Client: The target is the Nudix hydrolase domain-containing protein from Bergeyella zoohelcum.

Target sequence: MKNIPHQFSIRVYGCAVKDSHVLVSHEHYQGSYFTKFPGGGVEFGEGLHDALIREWKEEMGLDISIQAHFYTQDFFQSSAFDATVQIVTVYYLVDILNEKQLEILDHRLQEVRWLPISSENPMTFPVDQLVLEKLKSTFLL

Starting binder: DSEYEKALRRAKELAERTGKPLTVKVLLKEGSIVIRKIPGDPKLVEDRLREIKNYFKDKVITYEVYTIDNQ

Modelled complex:
């Protein structure tokens, strides 16, 4: 009988699209490397927009303007790092207000770069792979 | 490539002096920025910068190399 998660983590991510490129991060956590859209967990007392703005500032020193909701995960997903946690992910389209101030401020971050949206899909997790495919449909000719 | 050679000298100096991870910020000709962390090990910095140079080739305008203390 499979164990069922008994707690939720709500996570929010930003897709900054510019000139047919999207900003992605390469991260290291618990011995594994991941290519992801930048973002993180929603804290109690935060709305989704506030959480996303906070995460981008904390991780990269970037100020963002949230332009639109893009995708909310609609399938079951548990954390790759904690099987007791069920994850729900939400993705927004964002504009970066201060790109020249980009820094690596989070110890997990190894690289931040602009990925051509047309690239062969490098995203590590299935939900991020799906979101990149949706970006192709939305932003490519 | 004088920008690359400046960055390499700076990277070696910082690695030897601090031993801390180095941040490399690359400005590309099309105007985008790439930022990457490399080990602050004098034995490794040249190989890591060469990887960046080889990947971007002649598309680089500048390399900026620094440490972020207290990270």
């Amino acid at each position: 009988m499979k164990n069922i998660p008994h707690q939720f983590s709500i996570r929010v991510y930003g897709c900054a699209v510019k000139d047919s490129h999207v900003l992605v991060s390469h991260e290291h956590y618990q011995g594994s490397y991941f290519t992801k859209f930048p973002g993180g967990g929603v804290e109690f007392g935060e709305g989704l927009h506030d959480a996303l703005i906070r995460e981008w500032k904390e991780e990269m020193g970037l100020d963002i303007s949230i332009q639109a909701h893009f995708y909310t995960q609609d399938f079951f997903q548990s954390s790759a790092f904690d099987a007791t946690v069920q994850i729900v992910t939400v993705y927004y389209l964002v504009d970066i207000l201060n790109e020249k101030q980009l820094e690596i401020l989070d110890h997990r971050l190894q690289e931040v770069r602009w990925l051509p949206i047309s690239s062969e899909n490098p995203m590590t997790f299935p939900v991020d792979q799906l979101v990149l495919e949706k970006l192709k449909s939305t932003f490519l000719l | 490539d004088s920008e690359y050679e400046k960055a390499l000298r700076r990277a070696k100096e910082l690695a030897e002096r601090t031993g801390k991870p180095l941040t490399v910020k690359v400005l590309l000709k099309e105007g985008s920025i790439v930022i990457r962390k490399i080990p602050g090990d004098p034995k490794l910095v040249e190989d890591r910068l060469r990887e960046i140079k080889n990947y971007f080739k002649d598309k680089v305008i500048t390399y900026e190399v620094y440490t972020i203390d207290n990270q």

Consultant: Every structure and change in binding here is predicted rather than measured.

Client: The first mutation is glycine in place of Ala7, in the first helix of a binder with no reliable docking position. Does it leave binding intact?

Consultant: Yes, and predicted binding improves greatly, so this becomes the working design. Gly7 makes no lasting contact with the target. Losing the methyl group may alter how the helix settles, but the contacts don't explain the gain.

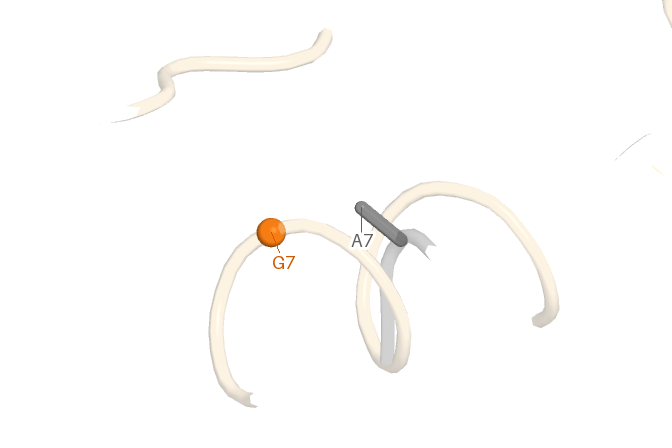
Glycine in place of Ala7, with old side chains gray, new ones orange and target residues blue, though none is near enough to appear here. Each close-up shows one of several predicted models, with close polar atoms joined by dashes; some don't hold up in repeat predictions, and the text doesn't count them.

Client: The binder's loop residue Glu30 grazes the target's Pro116. Tell me what arginine in its place does to affinity.

Consultant: It lowers predicted affinity sharply. Arg30 finds no steady partner, and the binder shifts. Its Lys25 gains bonds to the target's Leu102 and Glu103, and its Ser32 meets Trp114, but backbone hydrogen bonds to His21 and Trp114 disappear. A long, positive side chain may unsettle this loop.

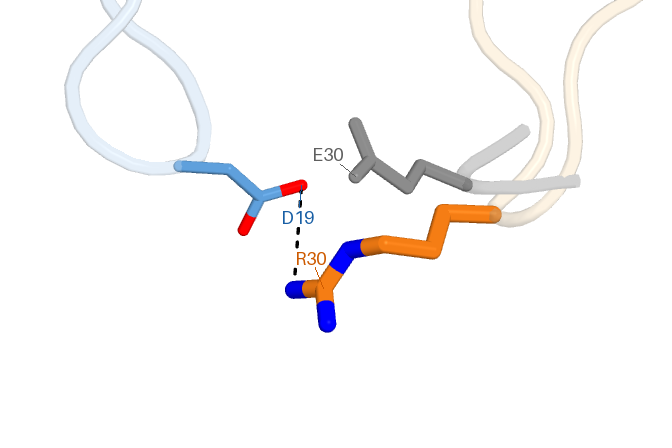
Arginine in place of Glu30, with the old binder overlaid on the new pose, near the target's Asp19.

Client: Does aspartate in place of Glu30, at that same spot beside Pro116, make the binder bind better?

Consultant: Yes, predicted binding rises greatly, and Asp30 joins Gly7 in the working design. It still only brushes Pro116. The shorter acid may steady the turn leading into the binder's second strand, which runs along the target.

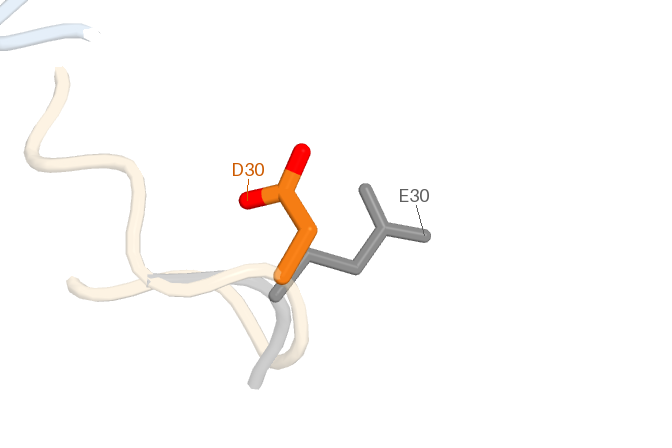
Aspartate in place of Glu30, with no target residue close enough to show.

Client: Leu28, in the binder's first strand, lightly touches the target's Arg113. What verdict would you give phenylalanine in its place?

Consultant: Strongly unfavourable in the prediction, so Leu28 stays. The binder no longer docks reliably. Perhaps the rigid ring crowds either its own fold or the edge of the interface.

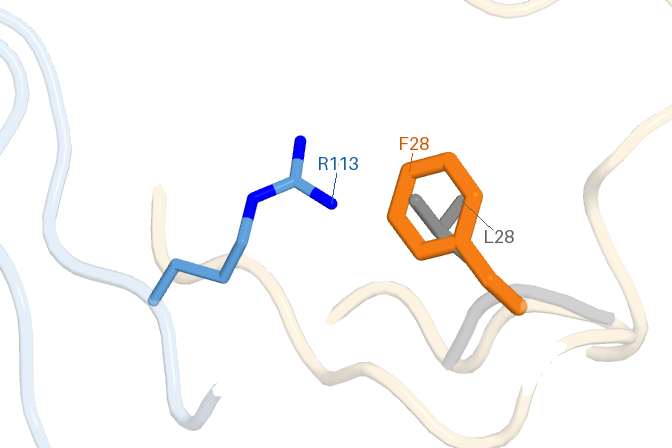
Phenylalanine in place of Leu28, beside the target's Arg113.

Client: Ile68, in a binder loop, rests against the target's Gln101 and Glu103. What does leucine in its place do to affinity?

Consultant: Nothing meaningful; predicted affinity holds steady, and the working design keeps Ile68. Leucine meets the same residues, suggesting that either branching pattern fits.

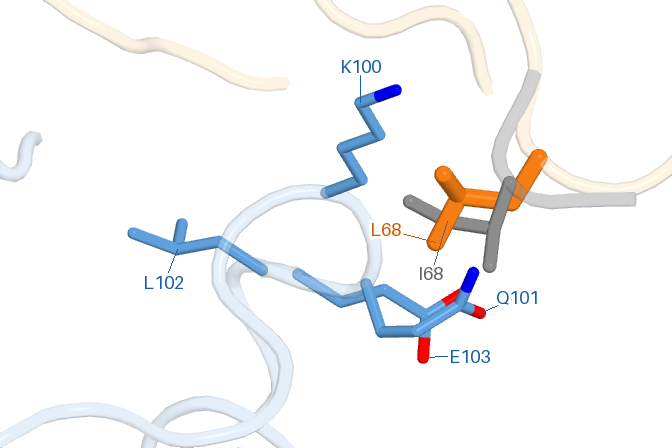
Leucine in place of Ile68, with the target's Lys100, Gln101, Leu102 and Glu103.

Client: Arg10, in the binder's first helix, has no lasting target contact. With lysine in its place, does binding match, exceed or fall short of the working design's?

Consultant: It is predicted to match it, and Arg10 remains. Lysine also stays clear of the target and preserves the positive charge, which probably explains the tolerance.

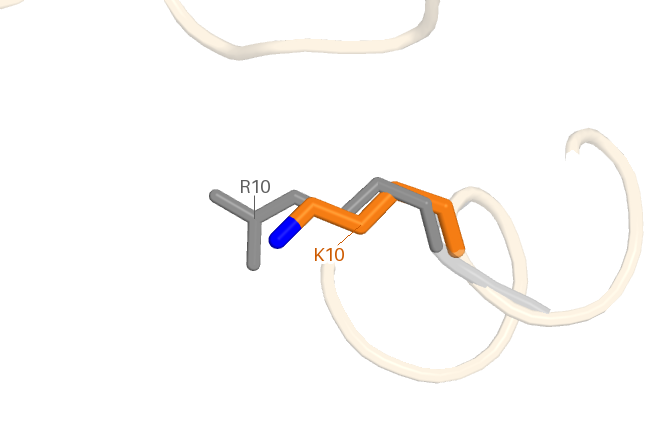
Lysine in place of Arg10, with no target residue nearby.

Client: Ile35, in the binder's second strand, lies against the target's Leu102 and pairs its backbone with Val112. Does valine in its place leave binding intact?

Consultant: No, it badly impairs predicted binding, so Ile35 stays. Valine keeps both interactions and even adds packing with Val112, so the contacts alone don't account for the drop. Being one carbon smaller, it may underfill this hydrophobic patch.

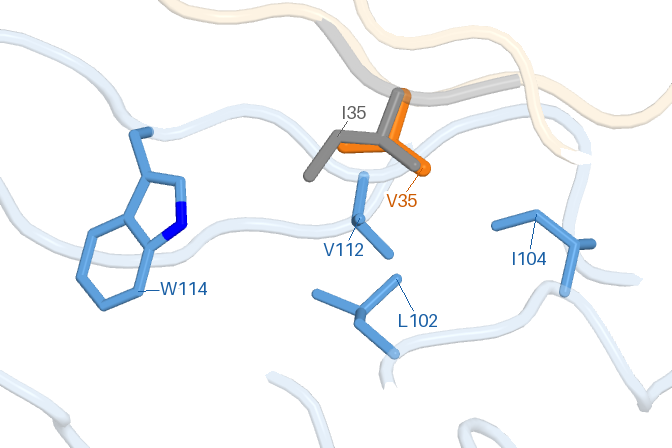
Valine in place of Ile35, among the target's Leu102, Ile104, Val112 and Trp114.

Client: Lys43 sits in a binder loop without a steady target partner. Tell me what aspartate in its place does to affinity.

Consultant: It leaves predicted affinity about the same, and the mutation isn't carried forward. Asp43 has no partner either, so the charge reversal is probably too remote to matter.

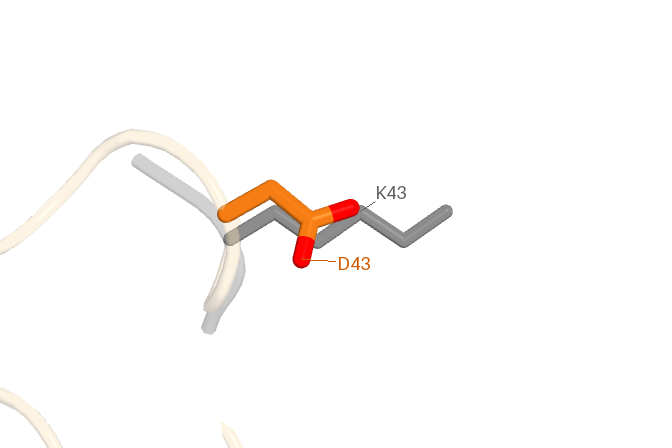
Aspartate in place of Lys43, with no target residue within drawing range.

Client: Does glutamine in place of Asp30, the binder residue brushing Pro116, improve binding?

Consultant: No, predicted binding is much worse. Gln30 grazes the target's His21, and the binder shifts much as it does with arginine, losing its backbone bonds to His21 and Trp114. Taken together, the variants suggest that this loop prefers a side chain both short and acidic. Asp30 stays.

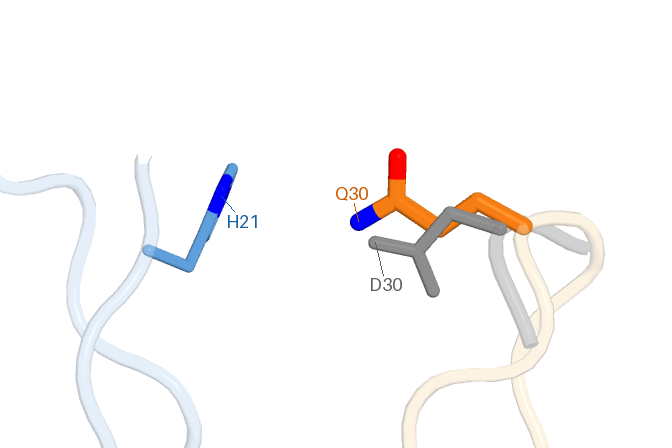
Glutamine in place of Asp30, with the old binder overlaid on the new pose, near the target's His21.

Client: Val34, in the binder's second strand, nestles against the target's Glu111 and Arg113. What is your verdict on asparagine in its place?

Consultant: Unfavourable; predicted binding goes down, and Val34 is kept. Asparagine still meets Arg113 and hydrogen-bonds to Trp114's backbone, but loses Glu111. The binder slips in the familiar way, giving up its own backbone bonds to His21 and Trp114. Valine's branched, strand-favouring shape probably helps keep the strands aligned.

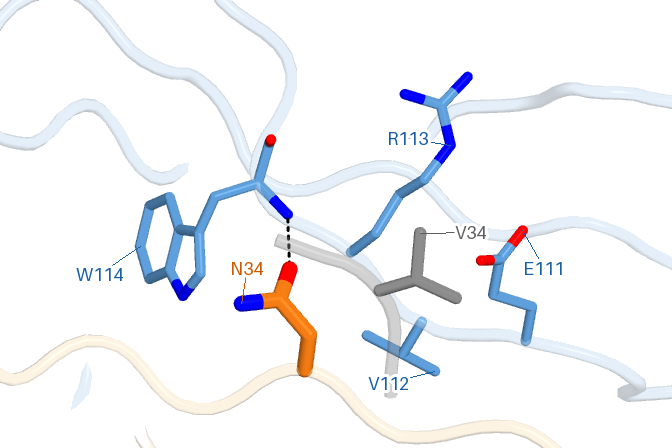
Asparagine in place of Val34, with the target's Glu111, Val112, Arg113 and Trp114.

Client: The binder's Ile33 both leans on the target's Trp114 and pairs with its backbone. What does arginine in its place do to affinity?

Consultant: Predicted affinity holds steady, and the working design is unchanged. Arginine preserves both interactions. Its flexible carbon stem can plausibly lie along the ring while the charged tip reaches water.

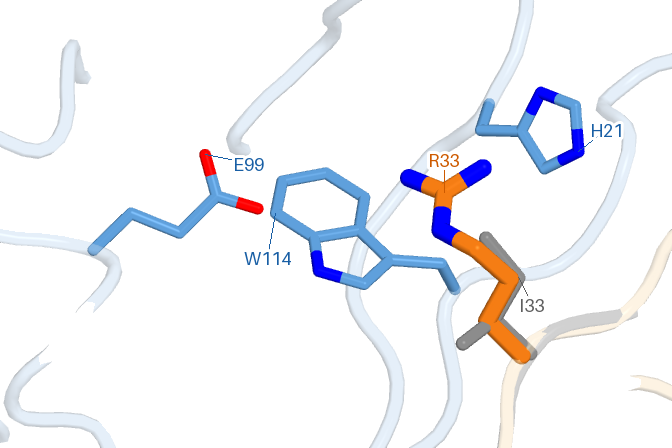
Arginine in place of Ile33, near the target's His21, Glu99 and Trp114.

Client: How does glutamine in place of Ile68, which rests on the target's Gln101 and Glu103, compare with the working design?

Consultant: It falls short in predicted binding, so Ile68 stays. Glutamine retains both contacts and adds a hydrogen bond to Gln101's backbone. Since leucine is tolerated, hydrophobic character seems worth more here than that bond.

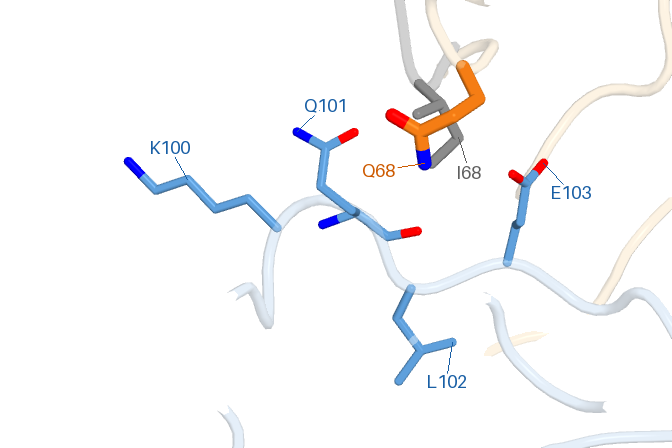
Glutamine in place of Ile68, with the target's Lys100, Gln101, Leu102 and Glu103.

Client: Arg36, in the binder's second strand, lies against the target's Glu111 and forms a salt bridge with it. Does glutamate in its place leave binding intact?

Consultant: No, predicted binding drops steeply, and Arg36 is retained. Glu36 puts a negative charge beside Glu111, so repulsion likely replaces attraction. The binder moves, bringing its Tyr55 against the target's Tyr33 but losing packing with Trp114 and Leu102, along with a hydrogen bond to Ile104.

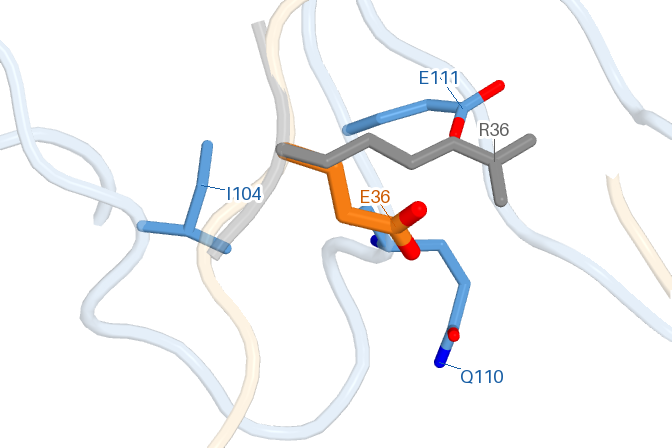
Glutamate in place of Arg36, near the target's Ile104, Gln110 and Glu111.

Client: Tell me what tryptophan in place of Ile33, the binder's backbone and packing partner for Trp114, does to affinity.

Consultant: It lowers predicted affinity greatly, leaving no dependable docking position, so Ile33 stays. Arginine is long yet tolerated, which suggests that the trouble is a broad, rigid ring that cannot bend out of the way.

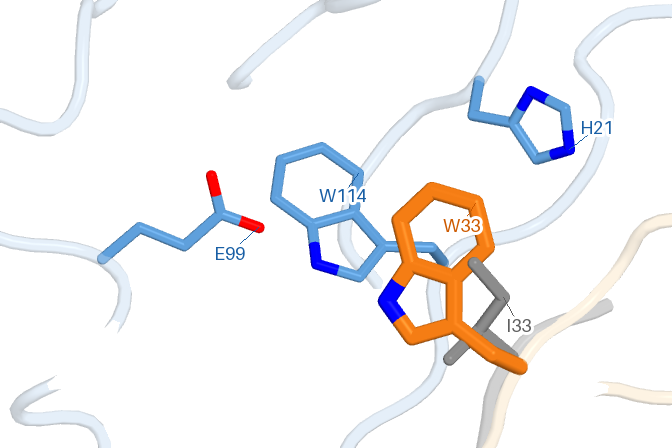
Tryptophan in place of Ile33, near the target's His21, Glu99 and Trp114.

Client: Does leucine in place of Ile35, which touches the target's Leu102 and pairs with Val112, make binding better?

Consultant: No, predicted binding stays about the same, and Ile35 is kept. Leucine maintains both interactions and adds packing with Val112. Valine makes those same contacts, so side-chain volume is the likelier distinction between them.

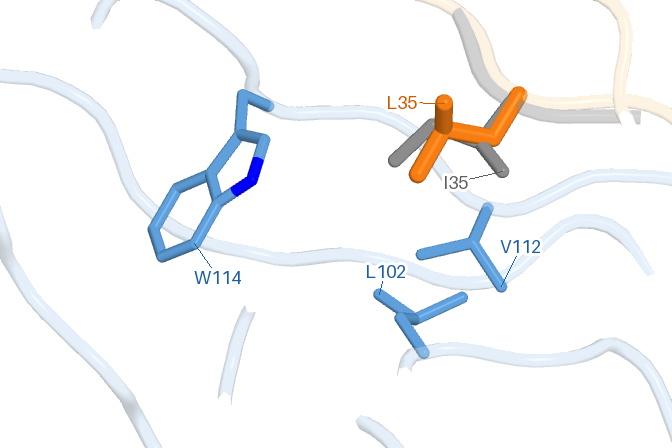
Leucine in place of Ile35, among the target's Leu102, Val112 and Trp114.

Client: What verdict would you give glutamate in place of Ile35, at that same site by Leu102 and Val112?

Consultant: Strongly unfavourable for predicted binding, and it is dropped. The model finds no trustworthy placement for the binder. Burying a charge against hydrophobic residues is probably too costly.

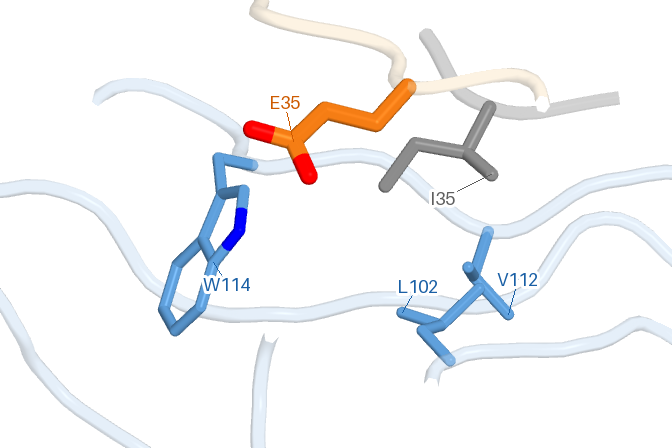
Glutamate in place of Ile35, among the target's Leu102, Val112 and Trp114.

Client: Which design comes out best overall?

Consultant: The one with glycine in place of Ala7 and aspartate in place of Glu30. It docks confidently and is predicted to bind far better than the start, although neither new residue makes substantial contact with the target.

Final sequence: DSEYEKGLRRAKELAERTGKPLTVKVLLKDGSIVIRKIPGDPKLVEDRLREIKNYFKDKVITYEVYTIDNQ

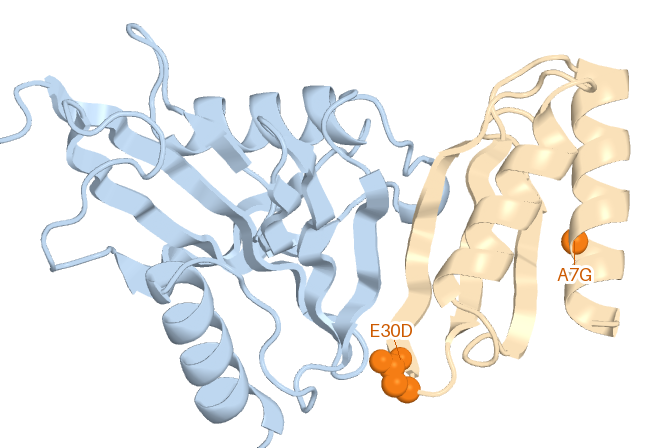
The final complex, with the target pale blue, the binder pale orange and the side chains that differ from the start as orange spheres.

Client: What does this target want from a binder?

Consultant: The predictions favour a strand paired edge to edge with the target's own. The binder's Ile33 and Ile35 form backbone bonds with Trp114 and Val112, flanked by hydrogen bonds from Gly31 to His21 and from Lys37 to Ile104, while Ser32 rests against Arg113.

On the binder, they favour isoleucine or a flexible arginine at 33, valine at 34, a hydrophobe the size of isoleucine or leucine at 35, and positive arginine at 36 facing the target's Glu111. Position 68 suits isoleucine or leucine against Gln101 and Glu103. Gly7 and Asp30 appear to help indirectly, while 10 and 43 tolerate the swaps tried.

They disfavour aromatic rings at 28 and 33, longer side chains at 30, a smaller one at 35, acids at 35 and 36, and polar amides at 34 and 68, even when these add a hydrogen bond.